# Reworking an antibody Fv against a DUF3368 domain protein

Target, a DUF3368 domain-containing protein from Acidobacteriota: MTVVADSSPLIILAKLGCFDLLNKLYPHLYISAEVHREVVIAGAGLPGASEVAKSQWIEVKHLLHPGDLPAVQQKFGLGVGELSTILLGKELKADAVLLDDYHARKLAKEENLRVRGSIGLLEAFYRRGYLSDLRGVFQQLISHNVYIDRRLLNRRLLALGITPL

Starting binder, an antibody Fv with heavy and light variable domains: VH: QVQLQQSGAEVKKPGSSVKVSCKASGGSINSGGISWVRQAPGQGLEWMGGIIPRYDATNYAQKFQGRVTITADESTSTAYMELSSLRSEDTAVYYCAQRPLIDPAPDYWGKGTLVTVSS VL: SYVLTQPPSASGTPGQRVAISCSGSNSNIGSYEVHWYQQLPGAAPKLLIYSNDERASGVPDRFSGSNSGTSASLAISRLQSEDEADYYCAAWDYSLNAWVFGGGTKVTVL

The two are predicted to dock like this:
Amino acid sequence: MTVVADSSPLIILAKLGCFDLLNKLYPHLYISAEVHREVVIAGAGLPGASEVAKSQWIEVKHLLHPGDLPAVQQKFGLGVGELSTILLGKELKADAVLLDDYHARKLAKEENLRVRGSIGLLEAFYRRGYLSDLRGVFQQLISHNVYIDRRLLNRRLLALGITPL
Amino acid sequence: QVQLQQSGAEVKKPGSSVKVSCKASGGSINSGGISWVRQAPGQGLEWMGGIIPRYDATNYAQKFQGRVTITADESTSTAYMELSSLRSEDTAVYYCAQRPLIDPAPDYWGKGTLVTVSS
Amino acid sequence: SYVLTQPPSASGTPGQRVAISCSGSNSNIGSYEVHWYQQLPGAAPKLLIYSNDERASGVPDRFSGSNSGTSASLAISRLQSEDEADYYCAAWDYSLNAWVFGGGTKVTVL
């Protein structure tokens, strides 16, 4: 199973204390060199940096066609981390890519890649029994990120038989 | 197997333009990126630029910015490279190369198109 | 002049090992993987080694690649007469926003 992750899911899971659960779901994970630089180098001292740096189950990969990044970035206007994740996913014929940005997720789906976001990962942890308090984690998620729609989270909780926020 | 068929040799005068074609057969032009590389007589290889036809996304080497235009026509499975304001130092063999979906680097090269620029 | 530096020539007798160096900088080989191309006389270039050390399809195992820091090397073991060709290294360069090639090395089989 080949899975490639963008910076955002890694950072969010680290903030929530859920980073190690990702290893239970994916025994091996790929990130681009660009994502590694964003999280570990540029993000030194911030959530996700030490977690990614010391995770031997996360493999850093270079794009085989790095010249594609400038051309695709000029065309779509997305971030380097998101584009390198999508391009690496295509190069590796990934089974899934982990992306949160709406426009990045849309492009990945157009490229026939399966997409999972941080919310979907947390639900997967709950369904697998790795995470017992999904509601509490969703509440922490809102406290860290003002752009998440509470109604979306409540629909997910209600579908699982859990008390809404 | 993909084959790249390039247009024939051309003789051009300084100041004019040339447009070289590169037709993919046995595969789709959309299966990967296409690069243009030239080689002056007795010289090495020089990358000019490339296109990702699926996205119509181009990238040009800084040396050729403003003089080169790379395009692709999906309906004919053909890529084009146009070089304007020709000079004698533009005399070269111009290659197109495509990377296949399965192989990560350009592995299919056209036979080249000789462009001679002389008065 | 070329961004990547290669010796202009190398030679050996059949059965010997020949190595070709490729010297770059942090903006190219120090940041990106190296590819090697073979160009036989009168022919288009052909991919030989990609991603530092991976052989392209149909390339014999006597061809190998390696890299360290800002330098790379192509080795040809058990040299054969059909190996007489020009050899080019290539890498992406982020400061030039371009693929860069070495100047080429003509291998002669004596």

Structures and outcomes alike are computed, not measured: every effect described here rests on an interface score from a structure prediction model.

## 1. Light chain Glu33 to Tyr

Is light-chain Glu33 to Tyr worth making in this binder? Probably, yes: a gain in binding is predicted over the template, meaning the best design so far, which here is the starting one. Numbering runs sequentially along each chain.

Residue 33 sits in the first light-chain CDR, facing a target loop. Glu33 only grazes the target's His62 and Leu64. Tyr33 lies against both, and its side chain hydrogen-bonds to the backbone of His62. Nearby, light Tyr32 gains contact with His62 and a hydrogen bond to the backbone of Leu63, while heavy Ile102 reaches Lys93. A likely reason is that an uncharged side chain suits the surface beside Leu64 better than a charged one. The variant becomes the template.

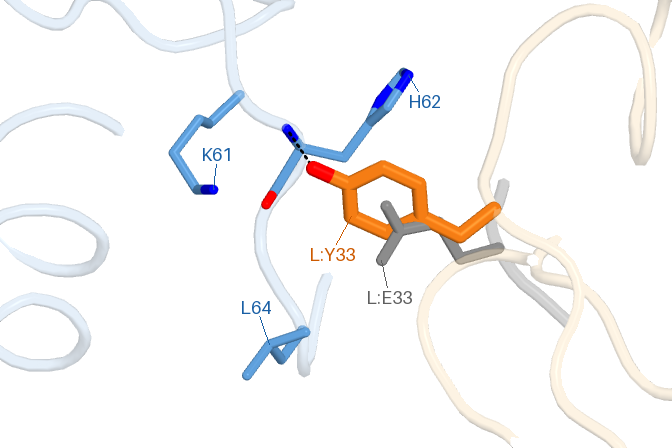
Light Glu33 to Tyr, with the old side chain in gray, the new one in orange and target residues Lys61, His62 and Leu64 in blue. Only one of the repeated predictions is pictured each time, with dashes for its possible hydrogen bonds; the text follows the consensus of the predictions, so the two can differ.

## 2. Heavy chain Asp103 to Gly, light chain Tyr33 to Thr

Would heavy Asp103 to Gly together with light Tyr33 to Thr damage the interface between binder and target? No, the pair likely benefits binding, and the predicted gain is large.

Asp103, in the third heavy-chain CDR, has no lasting contact with the target. Gly103 forms backbone-to-backbone hydrogen bonds with the target's Lys90 and Glu91. Thr33 keeps contact with His62 but gives up Tyr33's hydrogen bond and its contact with Leu64. Elsewhere, heavy Arg54 gains a hydrogen bond to the backbone of Glu110 and contact with Glu111, and heavy Asp56 forms a salt bridge with Lys75. Glycine, having no side chain, may let the loop come close to the target, but the two substitutions arrive together and the gain can't be assigned to either. This variant is the new template.

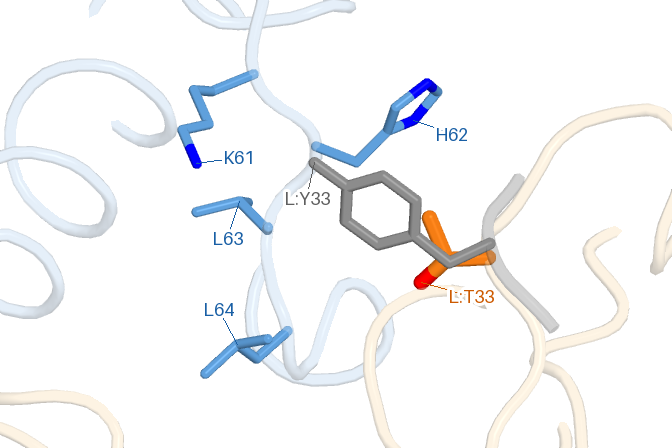
Light Tyr33 to Thr, from the variant that also carries heavy Asp103 to Gly, near target residues Lys61, His62, Leu63 and Leu64.

## 3. Heavy chain Leu101 to Gly

Which better describes the heavy Leu101 to Gly variant: a stronger binder than the template, or a weaker one? A weaker one, by a wide margin, according to the prediction.

Leu101 is in the third heavy-chain CDR and makes only marginal contact with the target's Lys90 and Glu91; Gly101 makes none that lasts. The larger changes are in the second heavy-chain CDR, where Arg54 loses its hydrogen bond to the backbone of Glu110 and its contact with Glu111. So little direct contact is lost at 101 itself that it doesn't account for the size of the drop. The template stays as it was.

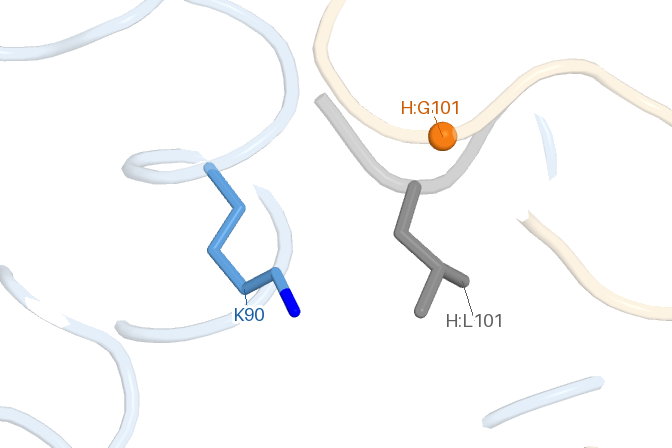
Heavy Leu101 to Gly, with target residue Lys90.

## 4. Light chain His35 to Arg and Tyr50 to Asp

Suppose light His35 to Arg and Tyr50 to Asp were both present. Would this become a poorer binder of the target? Yes, a much poorer one is predicted.

His35, in the first light-chain CDR, hydrogen-bonds to the backbone of the target's Leu64, and Tyr50, a framework residue, rests against the same leucine. Arg35 hydrogen-bonds to His65 instead, and Asp50 has no lasting contact. A charged, short aspartate is probably a poor stand-in for an aromatic ring beside leucine, though the pair doesn't show which substitution costs more. The template is unchanged.

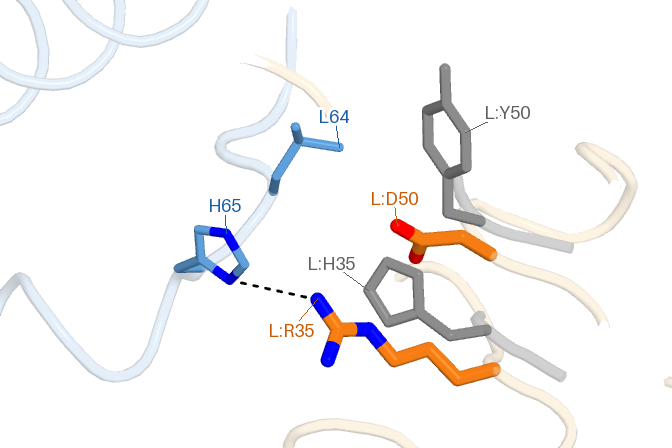
Light His35 to Arg and Tyr50 to Asp, with target residues Leu64 and His65.

## 5. Heavy chain Arg99 to Leu and Leu101 to Trp

How does the variant with heavy Arg99 to Leu and Leu101 to Trp fare against the target, compared with the template? It fares far worse in the prediction.

Both residues belong to the third heavy-chain CDR. In the template, Arg99 lies against the target's His65 and forms a salt bridge with Asp68, while Leu101 only skims Lys90 and Glu91. The model can't place this variant reliably, so its new contacts can't be read. Leucine cannot replace arginine's positive charge opposite Asp68, which may contribute, but the share due to each substitution is unknown. The template carries on.

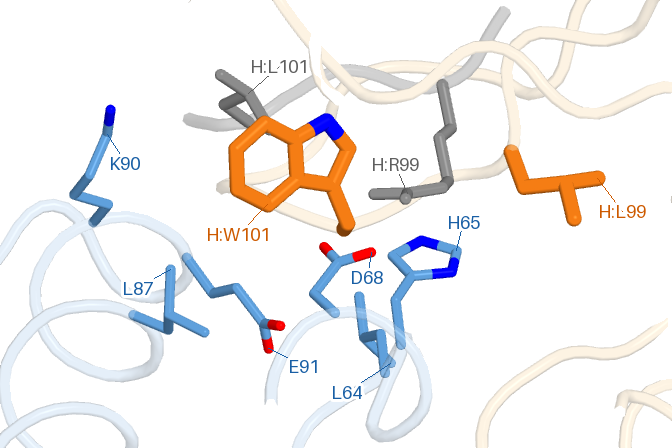
Heavy Arg99 to Leu and Leu101 to Trp, laid onto the earlier design's pose, with target residues Leu64, His65, Asp68, Leu87, Lys90 and Glu91.

## 6. Heavy chain Leu101 to Phe and Pro104 to Leu

Are heavy Leu101 to Phe and Pro104 to Leu worth combining in the binder? Probably not; binding is predicted to fall sharply.

Leu101 and Pro104 each have slight contact with the target, Leu101 at Lys90 and Glu91, Pro104 at Leu64 and Glu91. Neither replacement holds a lasting one. Light Trp92 does gain contact with Pro70 and light Trp99 with His65, but heavy Arg54 loses its hydrogen bond to the backbone of Glu110 and its contact with Glu111, and heavy Tyr55 moves off Val72. The contacts don't reveal why two such modest positions should matter so much, or which matters more. The template remains.

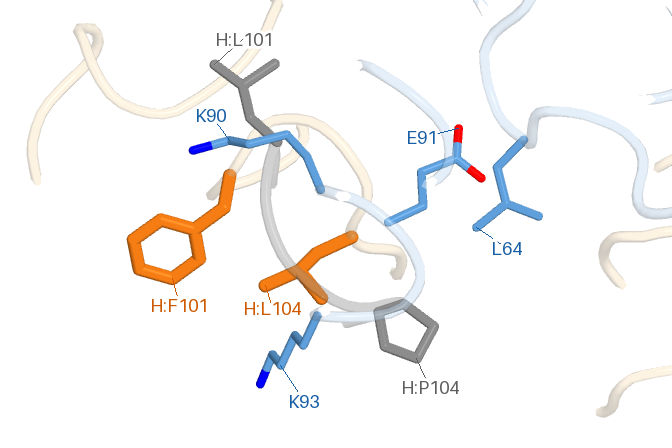
Heavy Leu101 to Phe and Pro104 to Leu, with target residues Leu64, Lys90, Glu91 and Lys93.

## 7. Heavy chain Arg54 to Trp

Does heavy Arg54 to Trp damage the interface between this binder and the target? Yes, binding likely suffers, and badly.

Arg54 is in the second heavy-chain CDR. It forms a salt bridge with the target's Glu111 and a hydrogen bond to the backbone of Glu110, despite having the positively charged Lys90 nearby. Trp54 keeps no lasting contact. Its neighbors suffer too: Tyr55 loses a hydrogen bond to Lys90, and Asp56 loses both its links to Lys75. The plausible reason is charge, since tryptophan has none to offer Glu111. The template is kept.

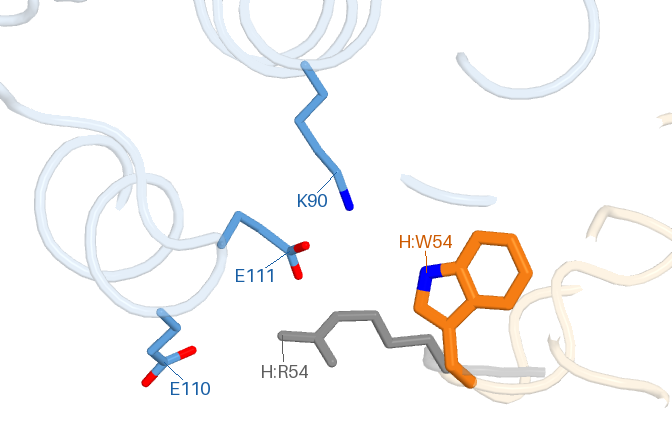
Heavy Arg54 to Trp, with target residues Lys90, Glu110 and Glu111.

## 8. Light chain Trp92 to Tyr

Is the light Trp92 to Tyr variant better described as a stronger binder than the template, or a weaker one? A weaker one, the model predicts.

Trp92, in the third light-chain CDR, lies against Pro66 and Gly67 at a target helix. Tyr92 touches the same two residues, so the contact is kept in kind. What disappears is a hydrogen bond from the side chain of heavy Asn59 to the backbone of Gly67. Tyrosine's smaller aromatic surface may cover Pro66 and Gly67 less well. The template stands.

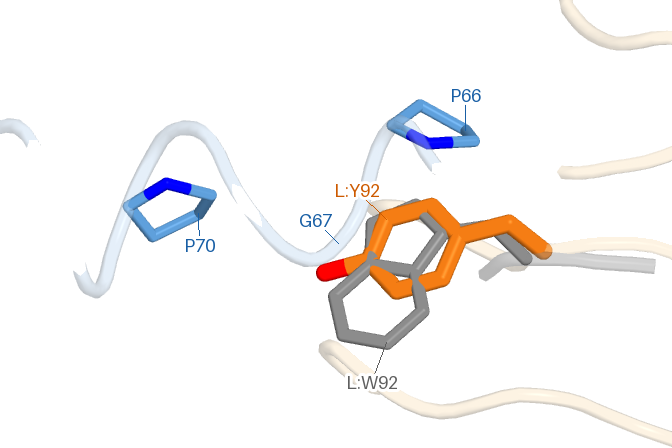
Light Trp92 to Tyr, with target residues Pro66, Gly67 and Pro70.

## 9. Heavy chain Arg54 to Asp and Gly103 to His

With heavy Arg54 to Asp and Gly103 to His both present, would this binder become a poorer binder of the target? Yes, a far poorer one by prediction.

The template has Arg54 paired with the target's Glu111, and Gly103 sharing backbone hydrogen bonds with Lys90 and Glu91. The variant has no dependable modelled placement, so neither new side chain can be assigned contacts. Aspartate would bring negative charge to a site lined by Glu110 and Glu111, where repulsion is a reasonable suspicion. The effect of His103 can't be separated from it. The template doesn't change.

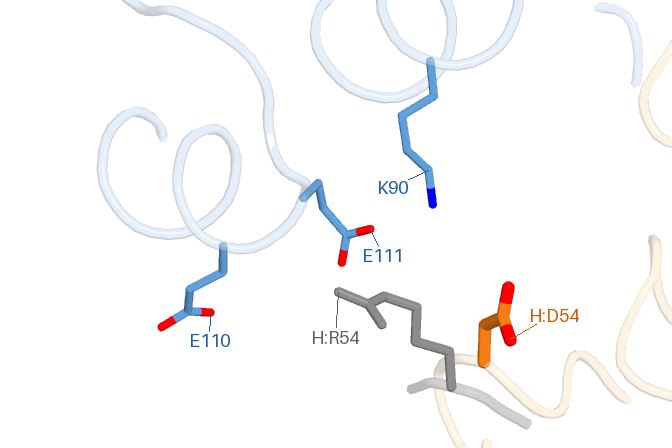
Heavy Arg54 to Asp, from the variant that also carries Gly103 to His, with target residues Lys90, Glu110 and Glu111.

## 10. Heavy chain Gly103 to Glu

How does the heavy Gly103 to Glu variant fare against the target compared with the template? Much worse, according to the prediction.

Glu103 rests against the target's Lys93, an apparently suitable partner for a negative charge. In exchange, the backbone hydrogen bonds with Lys90 and Glu91 are gone. So are the side-chain hydrogen bonds from heavy Arg54 to the backbone of Glu110, from heavy Tyr55 to Lys90, and from light His35 to the backbone of Leu64. The inference is that any side chain here may get in the way of the close backbone pairing glycine allows. The template persists.

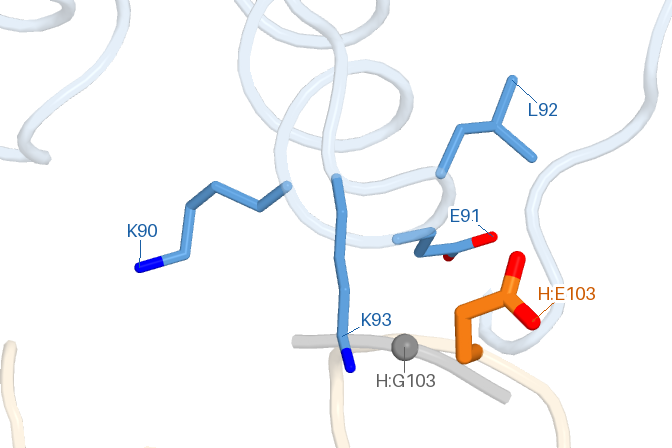
Heavy Gly103 to Glu, with target residues Lys90, Glu91, Leu92 and Lys93.

## 11. Heavy chain Leu101 to Phe

Thinking about heavy Leu101 to Phe on its own: worth it? Probably not; a large fall in binding is predicted.

Phe101 touches the target's Lys90 more firmly than Leu101 does. Meanwhile Tyr55 loses its hydrogen bond to Lys90, and Asp56 loses both its backbone hydrogen bond and its salt bridge with Lys75. More contact at 101 evidently doesn't help in the model, and the contacts alone don't say why leucine is preferred. The template is retained.

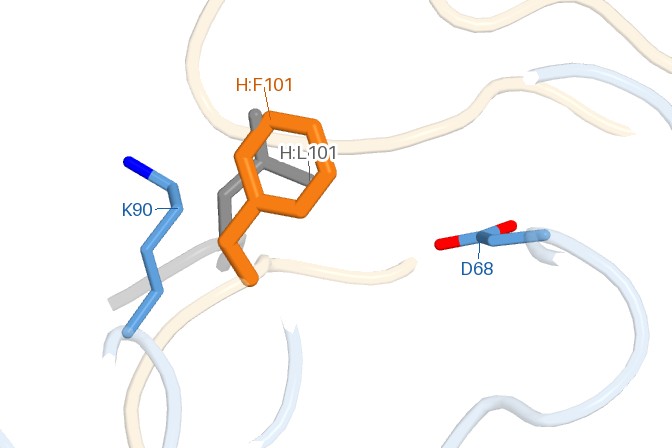
Heavy Leu101 to Phe, with target residues Asp68 and Lys90.

## 12. Heavy chain Gly103 to Gln

Can heavy Gly103 to Gln be made without harming the interface? Not likely; binding is expected to suffer heavily.

Gln103 settles against the target's Leu64, and the backbone of heavy Pro100 gains a hydrogen bond to His65. Against that, the backbone pairing with Lys90 and Glu91 is lost, along with Asp56's salt bridge to Lys75 and light His35's hydrogen bond to the backbone of Leu64. Glutamine is uncharged, so charge alone is unlikely to explain the losses at 103; having a side chain at all may be the problem. The template holds.

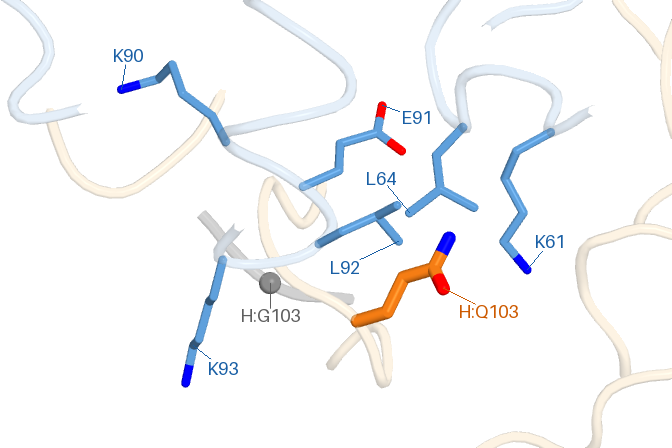
Heavy Gly103 to Gln, with target residues Lys61, Leu64, Lys90, Glu91, Leu92 and Lys93.

## 13. Heavy chain Tyr55 to Leu

Stronger than the template or weaker: which describes the heavy Tyr55 to Leu variant? Weaker, the prediction says.

Tyr55, in the second heavy-chain CDR, touches the target's Val72, Phe76 and Glu111 and hydrogen-bonds to Lys90 and Glu111. Leu55 keeps only Phe76. Ala57 and Asn59 pick up contacts with Val72 and Ala71, respectively, which don't make up the difference. Leucine can be greasy like tyrosine's ring, but it has no hydroxyl to hydrogen-bond with, a likely part of the cost. The template continues.

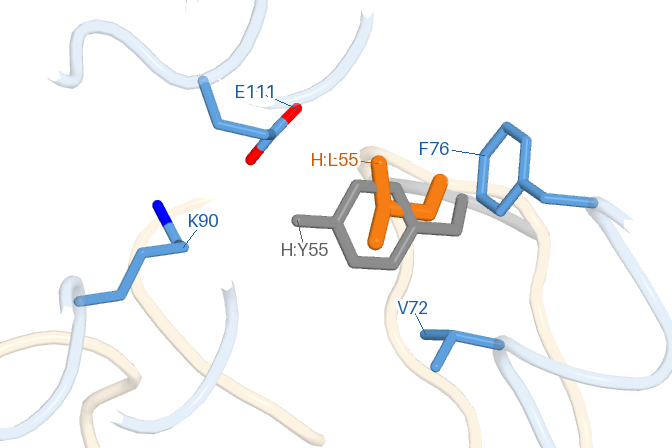
Heavy Tyr55 to Leu, with target residues Val72, Phe76, Lys90 and Glu111.

## 14. Heavy chain Arg54 to Tyr

If heavy Arg54 to Tyr were present, would the binder be a poorer one for this target? Yes, much poorer, as modelled.

No reliable placement emerges for Tyr54, so only the loss can be described: arginine's salt bridge with the target's Glu111 and its hydrogen bond to the backbone of Glu110. Tyrosine can hydrogen-bond, but it lacks the positive charge, which is the probable shortfall. The template is untouched.

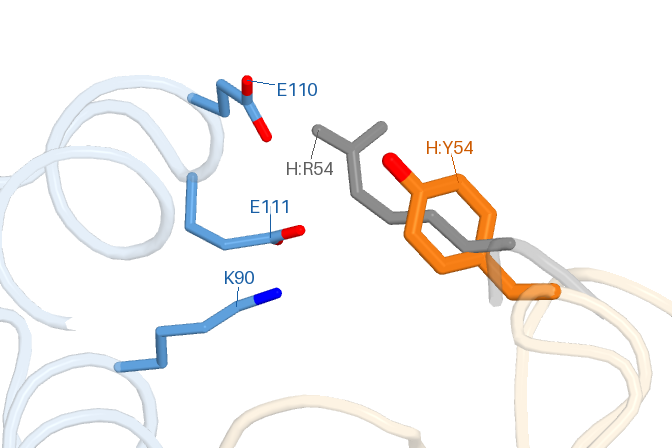
Heavy Arg54 to Tyr, with target residues Lys90, Glu110 and Glu111.

## 15. Heavy chain Pro106 to Gly

How does the heavy Pro106 to Gly variant compare with the template against the target? It fares better, by prediction.

Residue 106 is near the end of the third heavy-chain CDR and has no lasting contact with the target, as proline or as glycine. The contacts therefore don't explain the gain. Glycine is more flexible than proline, so an indirect effect on the loop is possible, but that is a guess. This variant becomes the template.

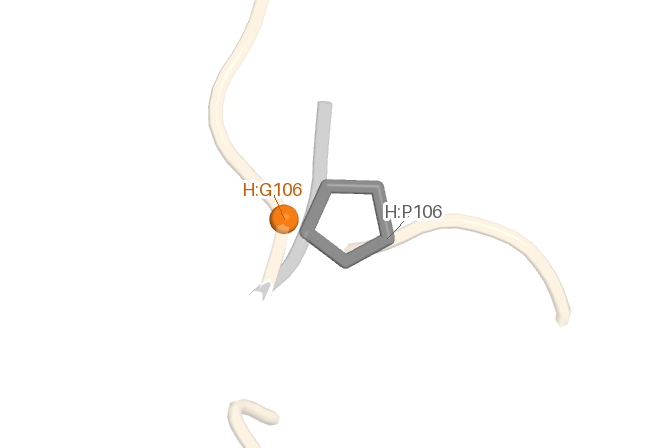
Heavy Pro106 to Gly, with no target residue close enough to be drawn.

## 16. Heavy chain Ile102 to Val and Asp107 to Gln

Would heavy Ile102 to Val and Asp107 to Gln be worth making together? Not for binding; no real change is expected.

Val102 stays against the target's Lys90 and Lys93, just as Ile102 does. Asp107 has no lasting contact, and Gln107 adds only a faint one with His65. Light His35 loses its hydrogen bond to the backbone of Leu64, with no visible penalty. Valine and isoleucine are similar greasy side chains, which fits the even result. The template is not replaced.

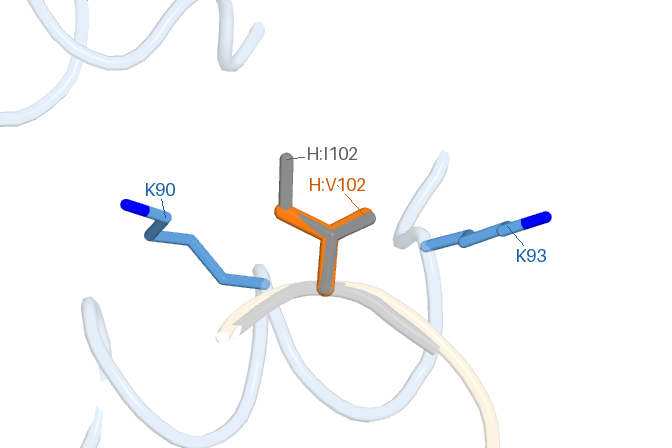
Heavy Ile102 to Val, from the variant that also carries Asp107 to Gln, with target residues Lys90 and Lys93.

## The final design

The overall best is the variant with heavy Pro106 to Gly. Relative to the starting binder it carries light Glu33 to Thr, heavy Asp103 to Gly and heavy Pro106 to Gly, and it is predicted to bind far better.

Final binder, heavy and light variable domains: VH: QVQLQQSGAEVKKPGSSVKVSCKASGGSINSGGISWVRQAPGQGLEWMGGIIPRYDATNYAQKFQGRVTITADESTSTAYMELSSLRSEDTAVYYCAQRPLIGPAGDYWGKGTLVTVSS VL: SYVLTQPPSASGTPGQRVAISCSGSNSNIGSYTVHWYQQLPGAAPKLLIYSNDERASGVPDRFSGSNSGTSASLAISRLQSEDEADYYCAAWDYSLNAWVFGGGTKVTVL

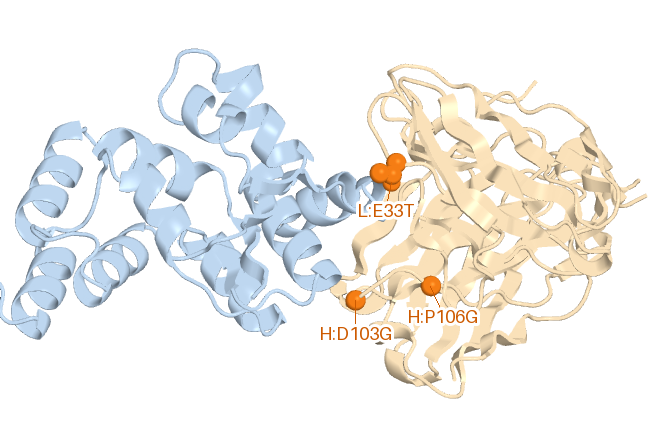
The whole final complex, with the target in pale blue, the binder in pale orange and the side chains that differ from the start as orange spheres.

## What this target wants from a binder

The predictions favor a positive charge at heavy 54, facing Glu110 and Glu111. Trp and Tyr each fail there alone, and Asp fails alongside another substitution. Next door, heavy 55 favors tyrosine, which combines an aromatic ring with hydrogen bonding to Lys90 and Glu111; leucine is predicted to be weaker.

Heavy 103 favors glycine, whose backbone pairs with Lys90 and Glu91. Glu and Gln are each predicted to be costly, so side chains are best avoided there. Heavy 101 favors leucine: Gly and Phe both fall far behind, for reasons the contacts leave open. Heavy 102 seems to accept either Ile or Val, and heavy 106 favors glycine over proline without touching the target.

On the light chain, position 92 favors tryptophan against Pro66 and Gly67. Position 33 favors an uncharged residue over glutamate; Tyr improves on Glu, while Thr has been seen only together with Gly103, so the choice between them is open.

Some lessons stay tentative. Heavy Arg99, opposite Asp68, and light His35 and Tyr50, near Leu64, look worth keeping, but each was changed only in company, and His35's hydrogen bond can vanish without a predicted loss. Overall, the predictions favor matching the target's charges, keeping aromatic rings where they already lie against it, and leaving the third heavy-chain CDR slim where its backbone meets the target.